# Fitting an antibody around an arginine

An arginine projects from a helix of our target, a cytoplasmic protein from Bacillales, with a patch of aromatic side chains beside it. Both chains of the starting antibody Fv meet there. All structures here are models, and every effect on binding is an estimate that no experiment has tested.

Target: MFFSKKQKLRREYDEKLVGLIKGAKQDLDDIQHLEGIADDFELSTIAQKKIAESKYFYLFKEARIRKVLIK

Starting Fv: VH: QVQLVESGGGVVQPGRSLRLSCAASGFTDDINPMHWVRQAPGKGLEWVALIFFGGSSKYYSDSVKGRFTISRDNSKNTLYLQLKSLRPDDTAVYYCVGPEGDTFSFAFDHWGQGTLVTVSS VL: DIQMTQSPSSLSASIGDRVTITCRASRHIDNDLNWYQHKPGRAPKLLIYEASNLHAGVPSRFSGSGSGTDFTFTISSLQPEDFATYYCQQDNDFRSAFGGGTKVDIK

Structure prediction before any mutation:
Amino acid sequence: MFFSKKQKLRREYDEKLVGLIKGAKQDLDDIQHLEGIADDFELSTIAQKKIAESKYFYLFKEARIRKVLIK
Amino acid sequence: QVQLVESGGGVVQPGRSLRLSCAASGFTDDINPMHWVRQAPGKGLEWVALIFFGGSSKYYSDSVKGRFTISRDNSKNTLYLQLKSLRPDDTAVYYCVGPEGDTFSFAFDHWGQGTLVTVSS
Amino acid sequence: DIQMTQSPSSLSASIGDRVTITCRASRHIDNDLNWYQHKPGRAPKLLIYEASNLHAGVPSRFSGSGSGTDFTFTISSLQPEDFATYYCQQDNDFRSAFGGGTKVDIK
């Protein structure tokens, strides 16, 4: 076994975090793509964009704090 | 290793348009965004815009929002900044900045050499 | 959004001097602050990230400290190659912002 149990758990957490960031990025790309098609947004779409931005950036900053490497 | 080369700067009259290009290489992922930063003569650095690798998620400073458009062509590894309705105070050296290839950061780690845009009558 | 107030705007110093530059954010930005050196005719260079971490290849005479709203950048013993303009930059938000810069001149 090349890795300790703690090292394997760390890797699994980091991989899950990167997966969540990619998912949040996709959600943000989807809402931004809709914005690019329409000239004006309704208030519900503006709120959805702000929620998606907050989710993505929160996860992004968590990866920064944990010093996760992008793979 | 990220390598960035800007082009497309020049002298233009107020109200005209210009498109800047940044040839970029060395990307390993699509998570970190690319940015444009500018410096007007005798002034400090100003962040201008960012675009995520997917091309749909874009953000602008208030000073350029509605006039500038950031975009990218992934098949050419090229970042663009379309400058419309140019004003004399848009005169600056424009830098493209690329992501650190393996960290989650908006620290501007890689810079091009810059391209000069002069807006004058 | 986040305003970055950097001081002083300029200073004069001699080789060997200790130089201190401050940056204040208009709201709490954790340690999401970076420092750059900029020389005329060249691209800016990242010196310090996350308030206090020295970027690779940067001499140890450069240091940073602070968190929250108040940040300090120090050159412990100024060298001839250190005459430049220095900027702080926050990356706590998508819309990044720079401080106004500090020009360090030869006295």

Antibody residues carry HC (heavy chain) or LC (light chain) and are numbered sequentially along each chain. Residues without a prefix belong to the target.

The arginine is Arg64. It initially forms salt bridges with LC Asp32 and LC Asp91, while HC Phe104 lies against it and the neighboring hydrophobic residues. Each candidate is built on, and compared with, the best one so far: the working design.

## The heavy-chain rim and the aromatic patch

The predicted effect of HC D29N/S56Y on affinity is beneficial. In CDR-H1, HC Asn29 touches Ile70 just as the aspartate did. In CDR-H2, HC Tyr56 keeps the serine's contacts with Asp29 and His33 and adds Gln32. The broader ring may explain the gain, though the two mutations are not separated. Both enter the working design.

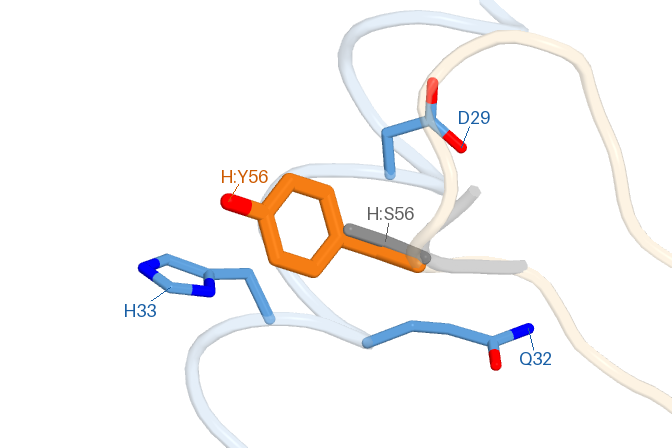
HC S56Y beside target Asp29, Gln32 and His33, with the old side chain gray, the new one orange and target residues blue. Here and below, any dashes link polar atoms that lie close in one sampled model; the text follows the consensus of the predictions, so the two can differ.

For HC N32H with LC F94Y, the computed binding verdict is much worse. HC Asn32 had rested on Phe60, and LC Phe94, in CDR-L3, on Glu53, Tyr56 and Phe57. Both replacements are larger, but the model cannot place this antibody reliably, so the cause is unclear.

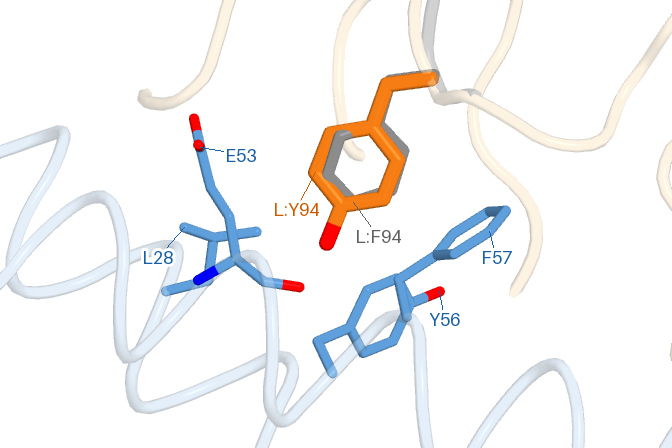
LC F94Y laid onto the earlier pose, near target Leu28, Glu53, Tyr56 and Phe57.

Consider HC S57I with LC D93G/F94Y, which is predicted to improve binding greatly. The antibody shifts its seat. HC Ser57 had touched Leu28 and hydrogen-bonded to Asp29, whereas HC Ile57 lies against Glu53 and Phe57, with a backbone hydrogen bond to Glu53. LC Asp93 only grazed Phe57, but the glycine makes a backbone hydrogen bond with Arg64. LC Tyr94 now spans Phe57, Phe60, Lys61 and Arg64.

Elsewhere, HC Asp30 gains a salt bridge to Lys25 and HC Pro33 meets Phe60, while HC Tyr56 leaves Gln32 and His33. Better coverage of the exposed aromatic rings plausibly outweighs the losses. All three mutations are kept, including the LC F94Y that fared badly in different company.

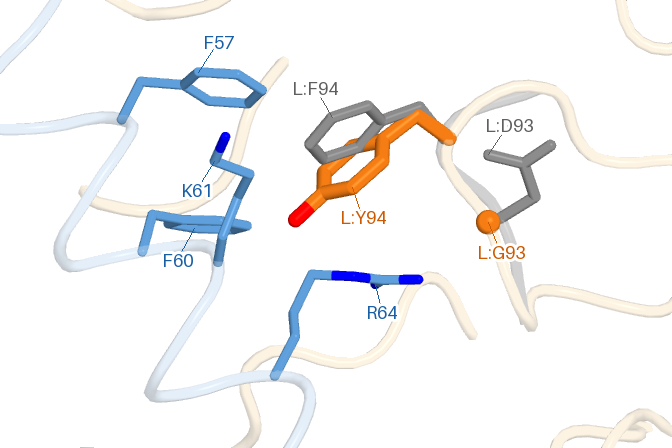
LC D93G/F94Y with target Phe57, Phe60, Lys61 and Arg64, the old binder laid onto the new pose.

HC I31F/T103W with LC Y94W: modeled binding holds about steady. HC Phe31 gives up the isoleucine's contact with Phe60 and adds Ile21, Lys25 and Tyr56. In CDR-H3, HC Trp103 settles on Leu69, which the threonine merely brushed. LC Trp94 covers the same residues as the tyrosine, and HC Asp30 loses its packing on Lys25. The extra bulk brings no clear return, so the working design stays.

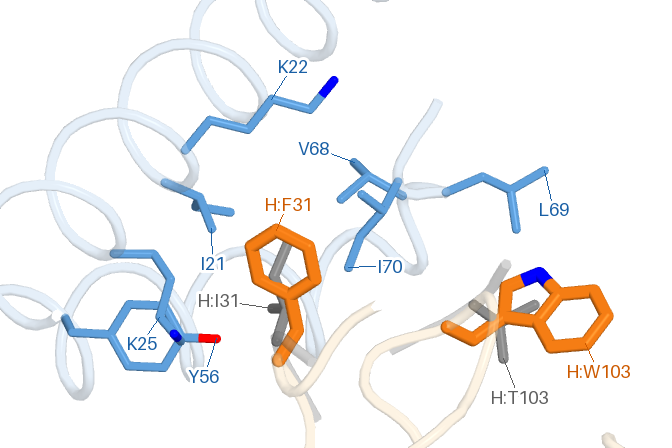
HC I31F/T103W with target Ile21, Lys22, Lys25, Tyr56 and Val68 to Ile70.

## Along the central helix

The expected effect of HC G54Y with LC D32Y/D91S on affinity is strongly detrimental, and no dependable pose emerges. HC Gly54 had made a backbone hydrogen bond with Glu53, LC Asp32 a salt bridge with Lys67, and LC Asp91 a backbone hydrogen bond with Arg64. Crowding a close-fitting turn could be responsible, as could removing two acids from a basic neighborhood.

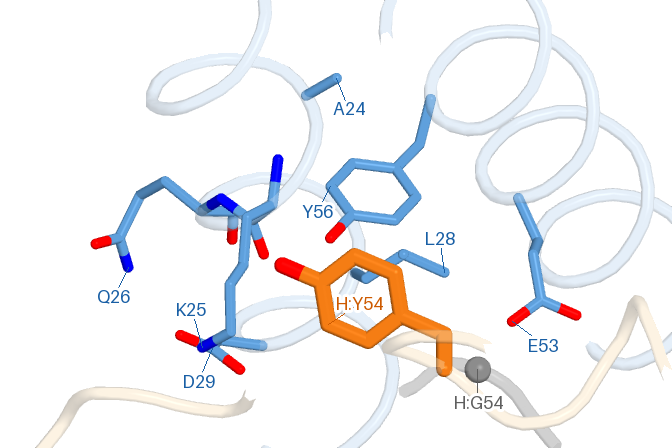
HC G54Y laid onto the earlier pose, near target Lys25, Leu28, Asp29, Glu53 and Tyr56.

The modeled verdict on HC P33V/F53L/Y59V is far weaker binding. HC Val33 still meets Phe60. HC Leu53 keeps Lys25 and Leu28 but trades Asp29 for a backbone hydrogen bond with Gln32, and HC Val59 loses the tyrosine's contact with Phe57. The HC Asp30 salt bridge and the HC Ile31 bond to Tyr56 also vanish, suggesting that these changes loosen neighboring contacts too.

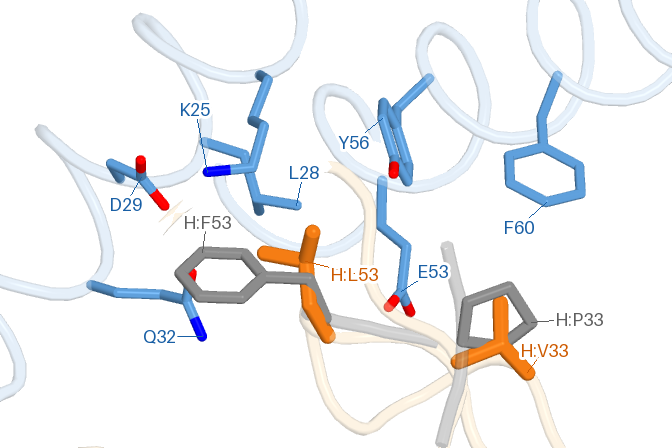
HC P33V/F53L with target Lys25, Leu28, Asp29, Gln32 and Phe60.

Take HC T103G with LC Y94V, which is expected to weaken binding sharply. HC Thr103 had little contact to lose, and the glycine has no lasting partner. LC Val94 reaches only Phe57, abandoning Phe60, Lys61 and Arg64, and LC Gly93 loses its bond to Arg64. Valine is probably too short to replace a ring here, although added flexibility in CDR-H3 may contribute.

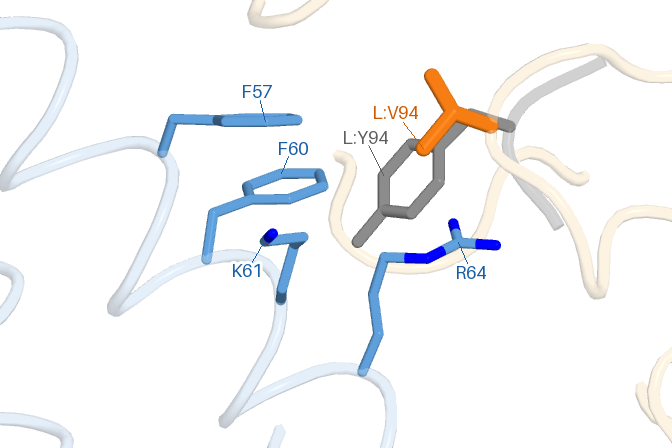
LC Y94V facing target Phe57, Phe60, Lys61 and Arg64.

HC I57H with LC D32Y: predicted binding deteriorates relative to the working design. HC His57 retains Phe57 and the backbone bond to Glu53 but no longer packs against that glutamate. LC Tyr32 exchanges the Lys67 salt bridge for a hydrogen bond to the Arg64 backbone. HC Gly54 also lets go of Glu53, and LC Tyr94 of Phe60. New contacts from HC Phe53 and HC Tyr56 apparently do not compensate.

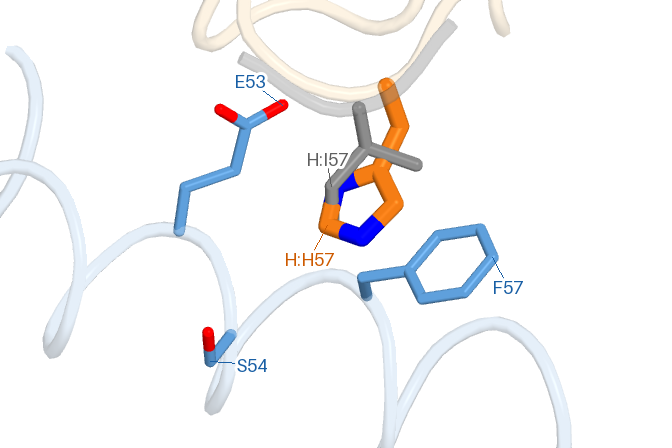
HC I57H beside target Glu53, Ser54 and Phe57.

The computed effect of HC I31L/P33I/I57S on affinity is severely detrimental, with no trustworthy pose. Previously, HC Ile31 and HC Pro33 shared Phe60, and HC Ile57 covered Glu53 and Phe57. Serine offers much less nonpolar surface, and replacing proline may relax CDR-H1, but the loss cannot be assigned to one mutation.

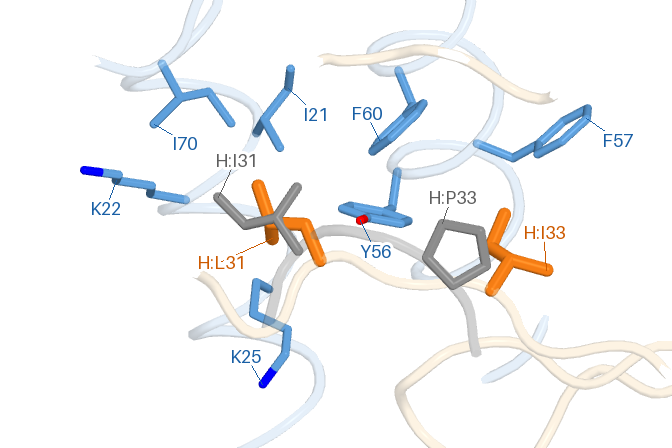
HC I31L/P33I with target Ile21, Lys22, Lys25, Tyr56, Phe60 and Ile70.

## The loops facing Glu53, Phe60 and Arg64

For HC G54D with LC G93R, the predicted verdict is much poorer binding. The two glycines had made backbone hydrogen bonds with Glu53 and Arg64, respectively. Each replacement brings a like charge toward that partner, so repulsion or crowding is plausible, though the variant's placement is too uncertain to tell.

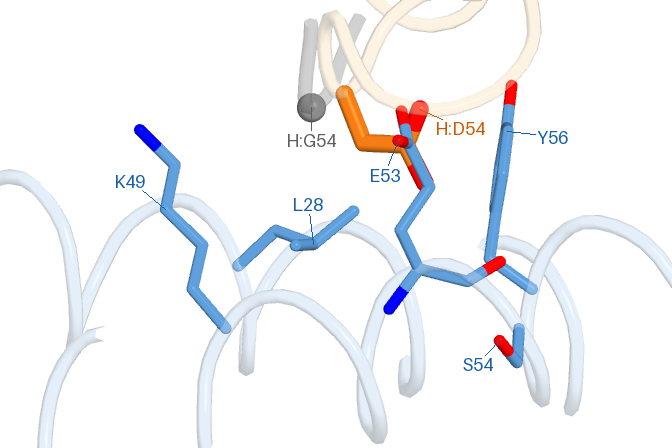
HC G54D laid onto the earlier pose, near target Leu28, Lys49, Glu53, Ser54 and Tyr56.

Now consider HC F52L/F106Y, which is modeled to bind far less well and finds no convincing pose. HC Phe52 had contacted Tyr56, Phe57 and Phe60, while HC Phe106 lay on Phe60 and Arg64. Leucine may cover the three rings poorly, or the added hydroxyl may lack room.

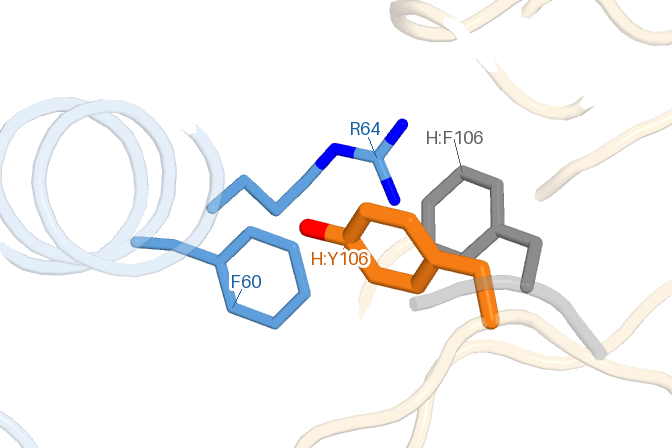
HC F106Y laid onto the earlier pose, beside target Phe60 and Arg64.

HC N29G/P33G/G55E: computed binding falls steeply, again without a reliable pose. HC Asn29 had no stable partner by this stage, but HC Pro33 touched Phe60 and the HC Gly55 backbone bonded to Glu53. Two glycines could make CDR-H1 floppy, and the new glutamate could repel Glu53.

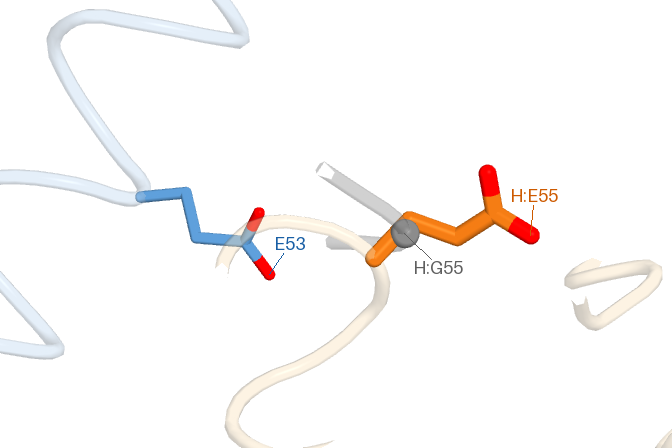
HC G55E laid onto the earlier pose, next to target Glu53.

The expected effect of HC G55K with LC D91E/N92W on affinity is heavily detrimental. LC Glu91 replaces a backbone bond to Arg64 with a salt bridge, while LC Trp92 loses the asparagine's faint contact there. HC Lys55 leaves Glu53 and only skims Asp29. As the pose moves, HC Tyr56 gains Asp29 and Gln32, but HC Asn32 and HC Pro33 come off Phe60. One attractive charge pair seems insufficient to offset that rearrangement.

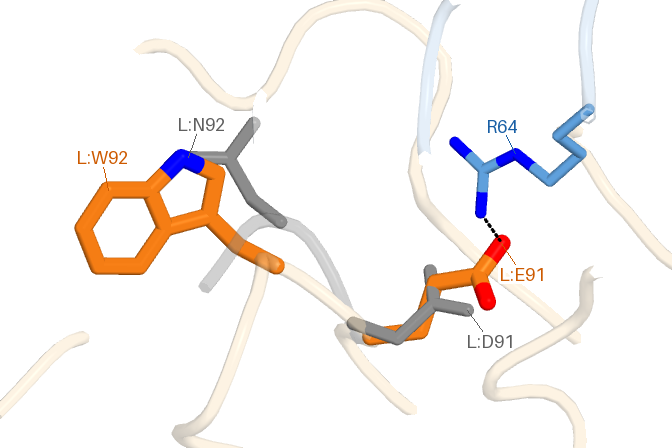
LC D91E/N92W near target Arg64, the old binder laid onto the new pose.

The modeled binding verdict for HC P33L/F106T is essentially steady. HC Leu33 takes over the proline's contact with Phe60. HC Thr106 leaves Phe60 but stays against Arg64 and hydrogen-bonds to it. HC Asn32 gains a bond to Tyr56, while HC Ile31 loses its own and both HC Ile31 and HC Asp102 release Ile70. The exchanges appear to balance, so neither original side chain looks indispensable. The working design is unchanged.

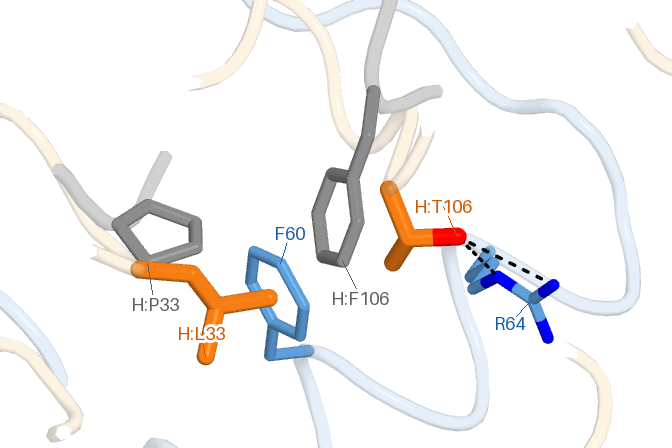
HC P33L/F106T with target Phe60 and Arg64.

## The flanking lysines and the C-terminal loop

Consider HC I31L with LC E50Y, which is predicted to strengthen binding. HC Leu31 keeps Ile70 and the backbone bond to Tyr56, leaving Phe60 for Ile21, Lys22 and Lys25. In CDR-L2, LC Glu50 hardly reached Lys67, whereas the tyrosine lies against it. Lysine's long carbon stem offers a packing surface, which may help both replacements. Neither is tested alone, and both join the working design.

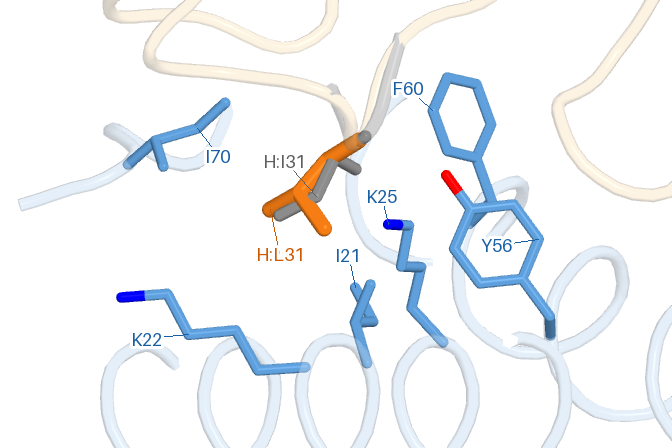
HC I31L among target Ile21, Lys22, Lys25, Tyr56, Phe60 and Ile70.

HC I57T with LC N92F/Y94R: expected binding drops far below that of the working design, and the pose is unresolved. LC Asn92 had only grazed Arg64, but HC Ile57 and LC Tyr94 both covered Phe57. Threonine is smaller and more polar than isoleucine, and arginine brings positive charge toward Lys61 and Arg64. Either could hurt.

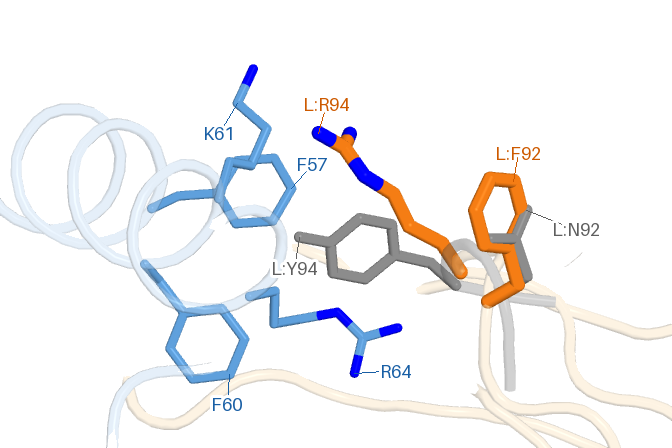
LC N92F/Y94R laid onto the earlier pose, near target Phe57, Phe60, Lys61 and Arg64.

For HC D30E/D102F, little effect on affinity is predicted. HC Glu30 loses the Lys25 salt bridge and just brushes Lys25 and Tyr56. HC Phe102 preserves the bond to Ile70, which joins two backbones and needs no particular side chain. The contacts do not show why losing the salt bridge costs so little. Neither mutation is kept.

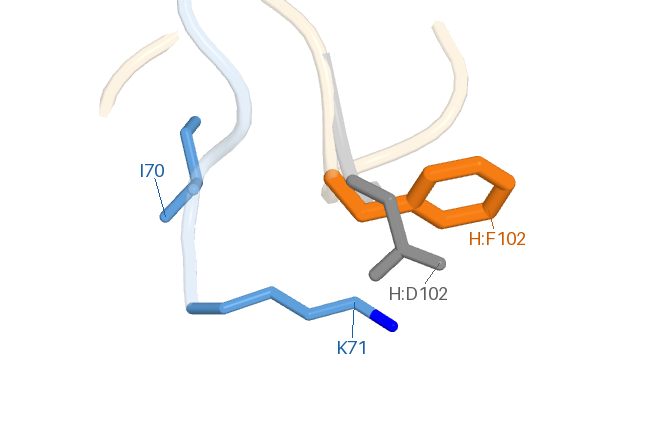
HC D102F beside target Ile70 and Lys71.

## The assembled interface

The best design overall carries HC D29N/I31L/S56Y/S57I and LC E50Y/D93G/F94Y. It is predicted to bind far better than the starting Fv, with moderate confidence in the modeled interface.

Final Fv: VH: QVQLVESGGGVVQPGRSLRLSCAASGFTNDLNPMHWVRQAPGKGLEWVALIFFGGYIKYYSDSVKGRFTISRDNSKNTLYLQLKSLRPDDTAVYYCVGPEGDTFSFAFDHWGQGTLVTVSS VL: DIQMTQSPSSLSASIGDRVTITCRASRHIDNDLNWYQHKPGRAPKLLIYYASNLHAGVPSRFSGSGSGTDFTFTISSLQPEDFATYYCQQDNGYRSAFGGGTKVDIK

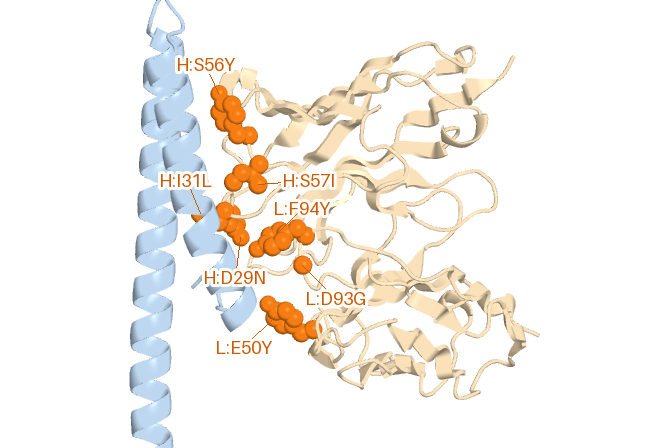
The final complex, with the target pale blue, the binder pale orange and side chains that differ from the start as orange spheres.

## What this target wants

The predictions favor broad nonpolar coverage of Tyr56, Phe57 and Phe60, supplied by aromatics at HC 52, HC 59 and LC 94 and by isoleucine at HC 57. Tyrosine and tryptophan both appear to suit LC 94. HC Phe104, never varied, links this patch to Ile21, Ala63, Val68 and Ile70.

Around that center, the models favor glycines at HC 54, HC 55 and LC 93, where backbone hydrogen bonds reach Glu53 and Arg64. On the flanks, HC Leu31 and HC Phe53 rest against Lys25, while LC Tyr50 and acidic LC Asp32 share Lys67. HC 33, 102 and 106 accept at least some substitution.

The predictions argue against shrinking the side chains over the aromatic patch, giving those glycines bulky or charged replacements, and placing like charges near Glu53 or Arg64. Because every candidate combines mutations, these preferences are inferences about groups of changes, and each may depend on the pose.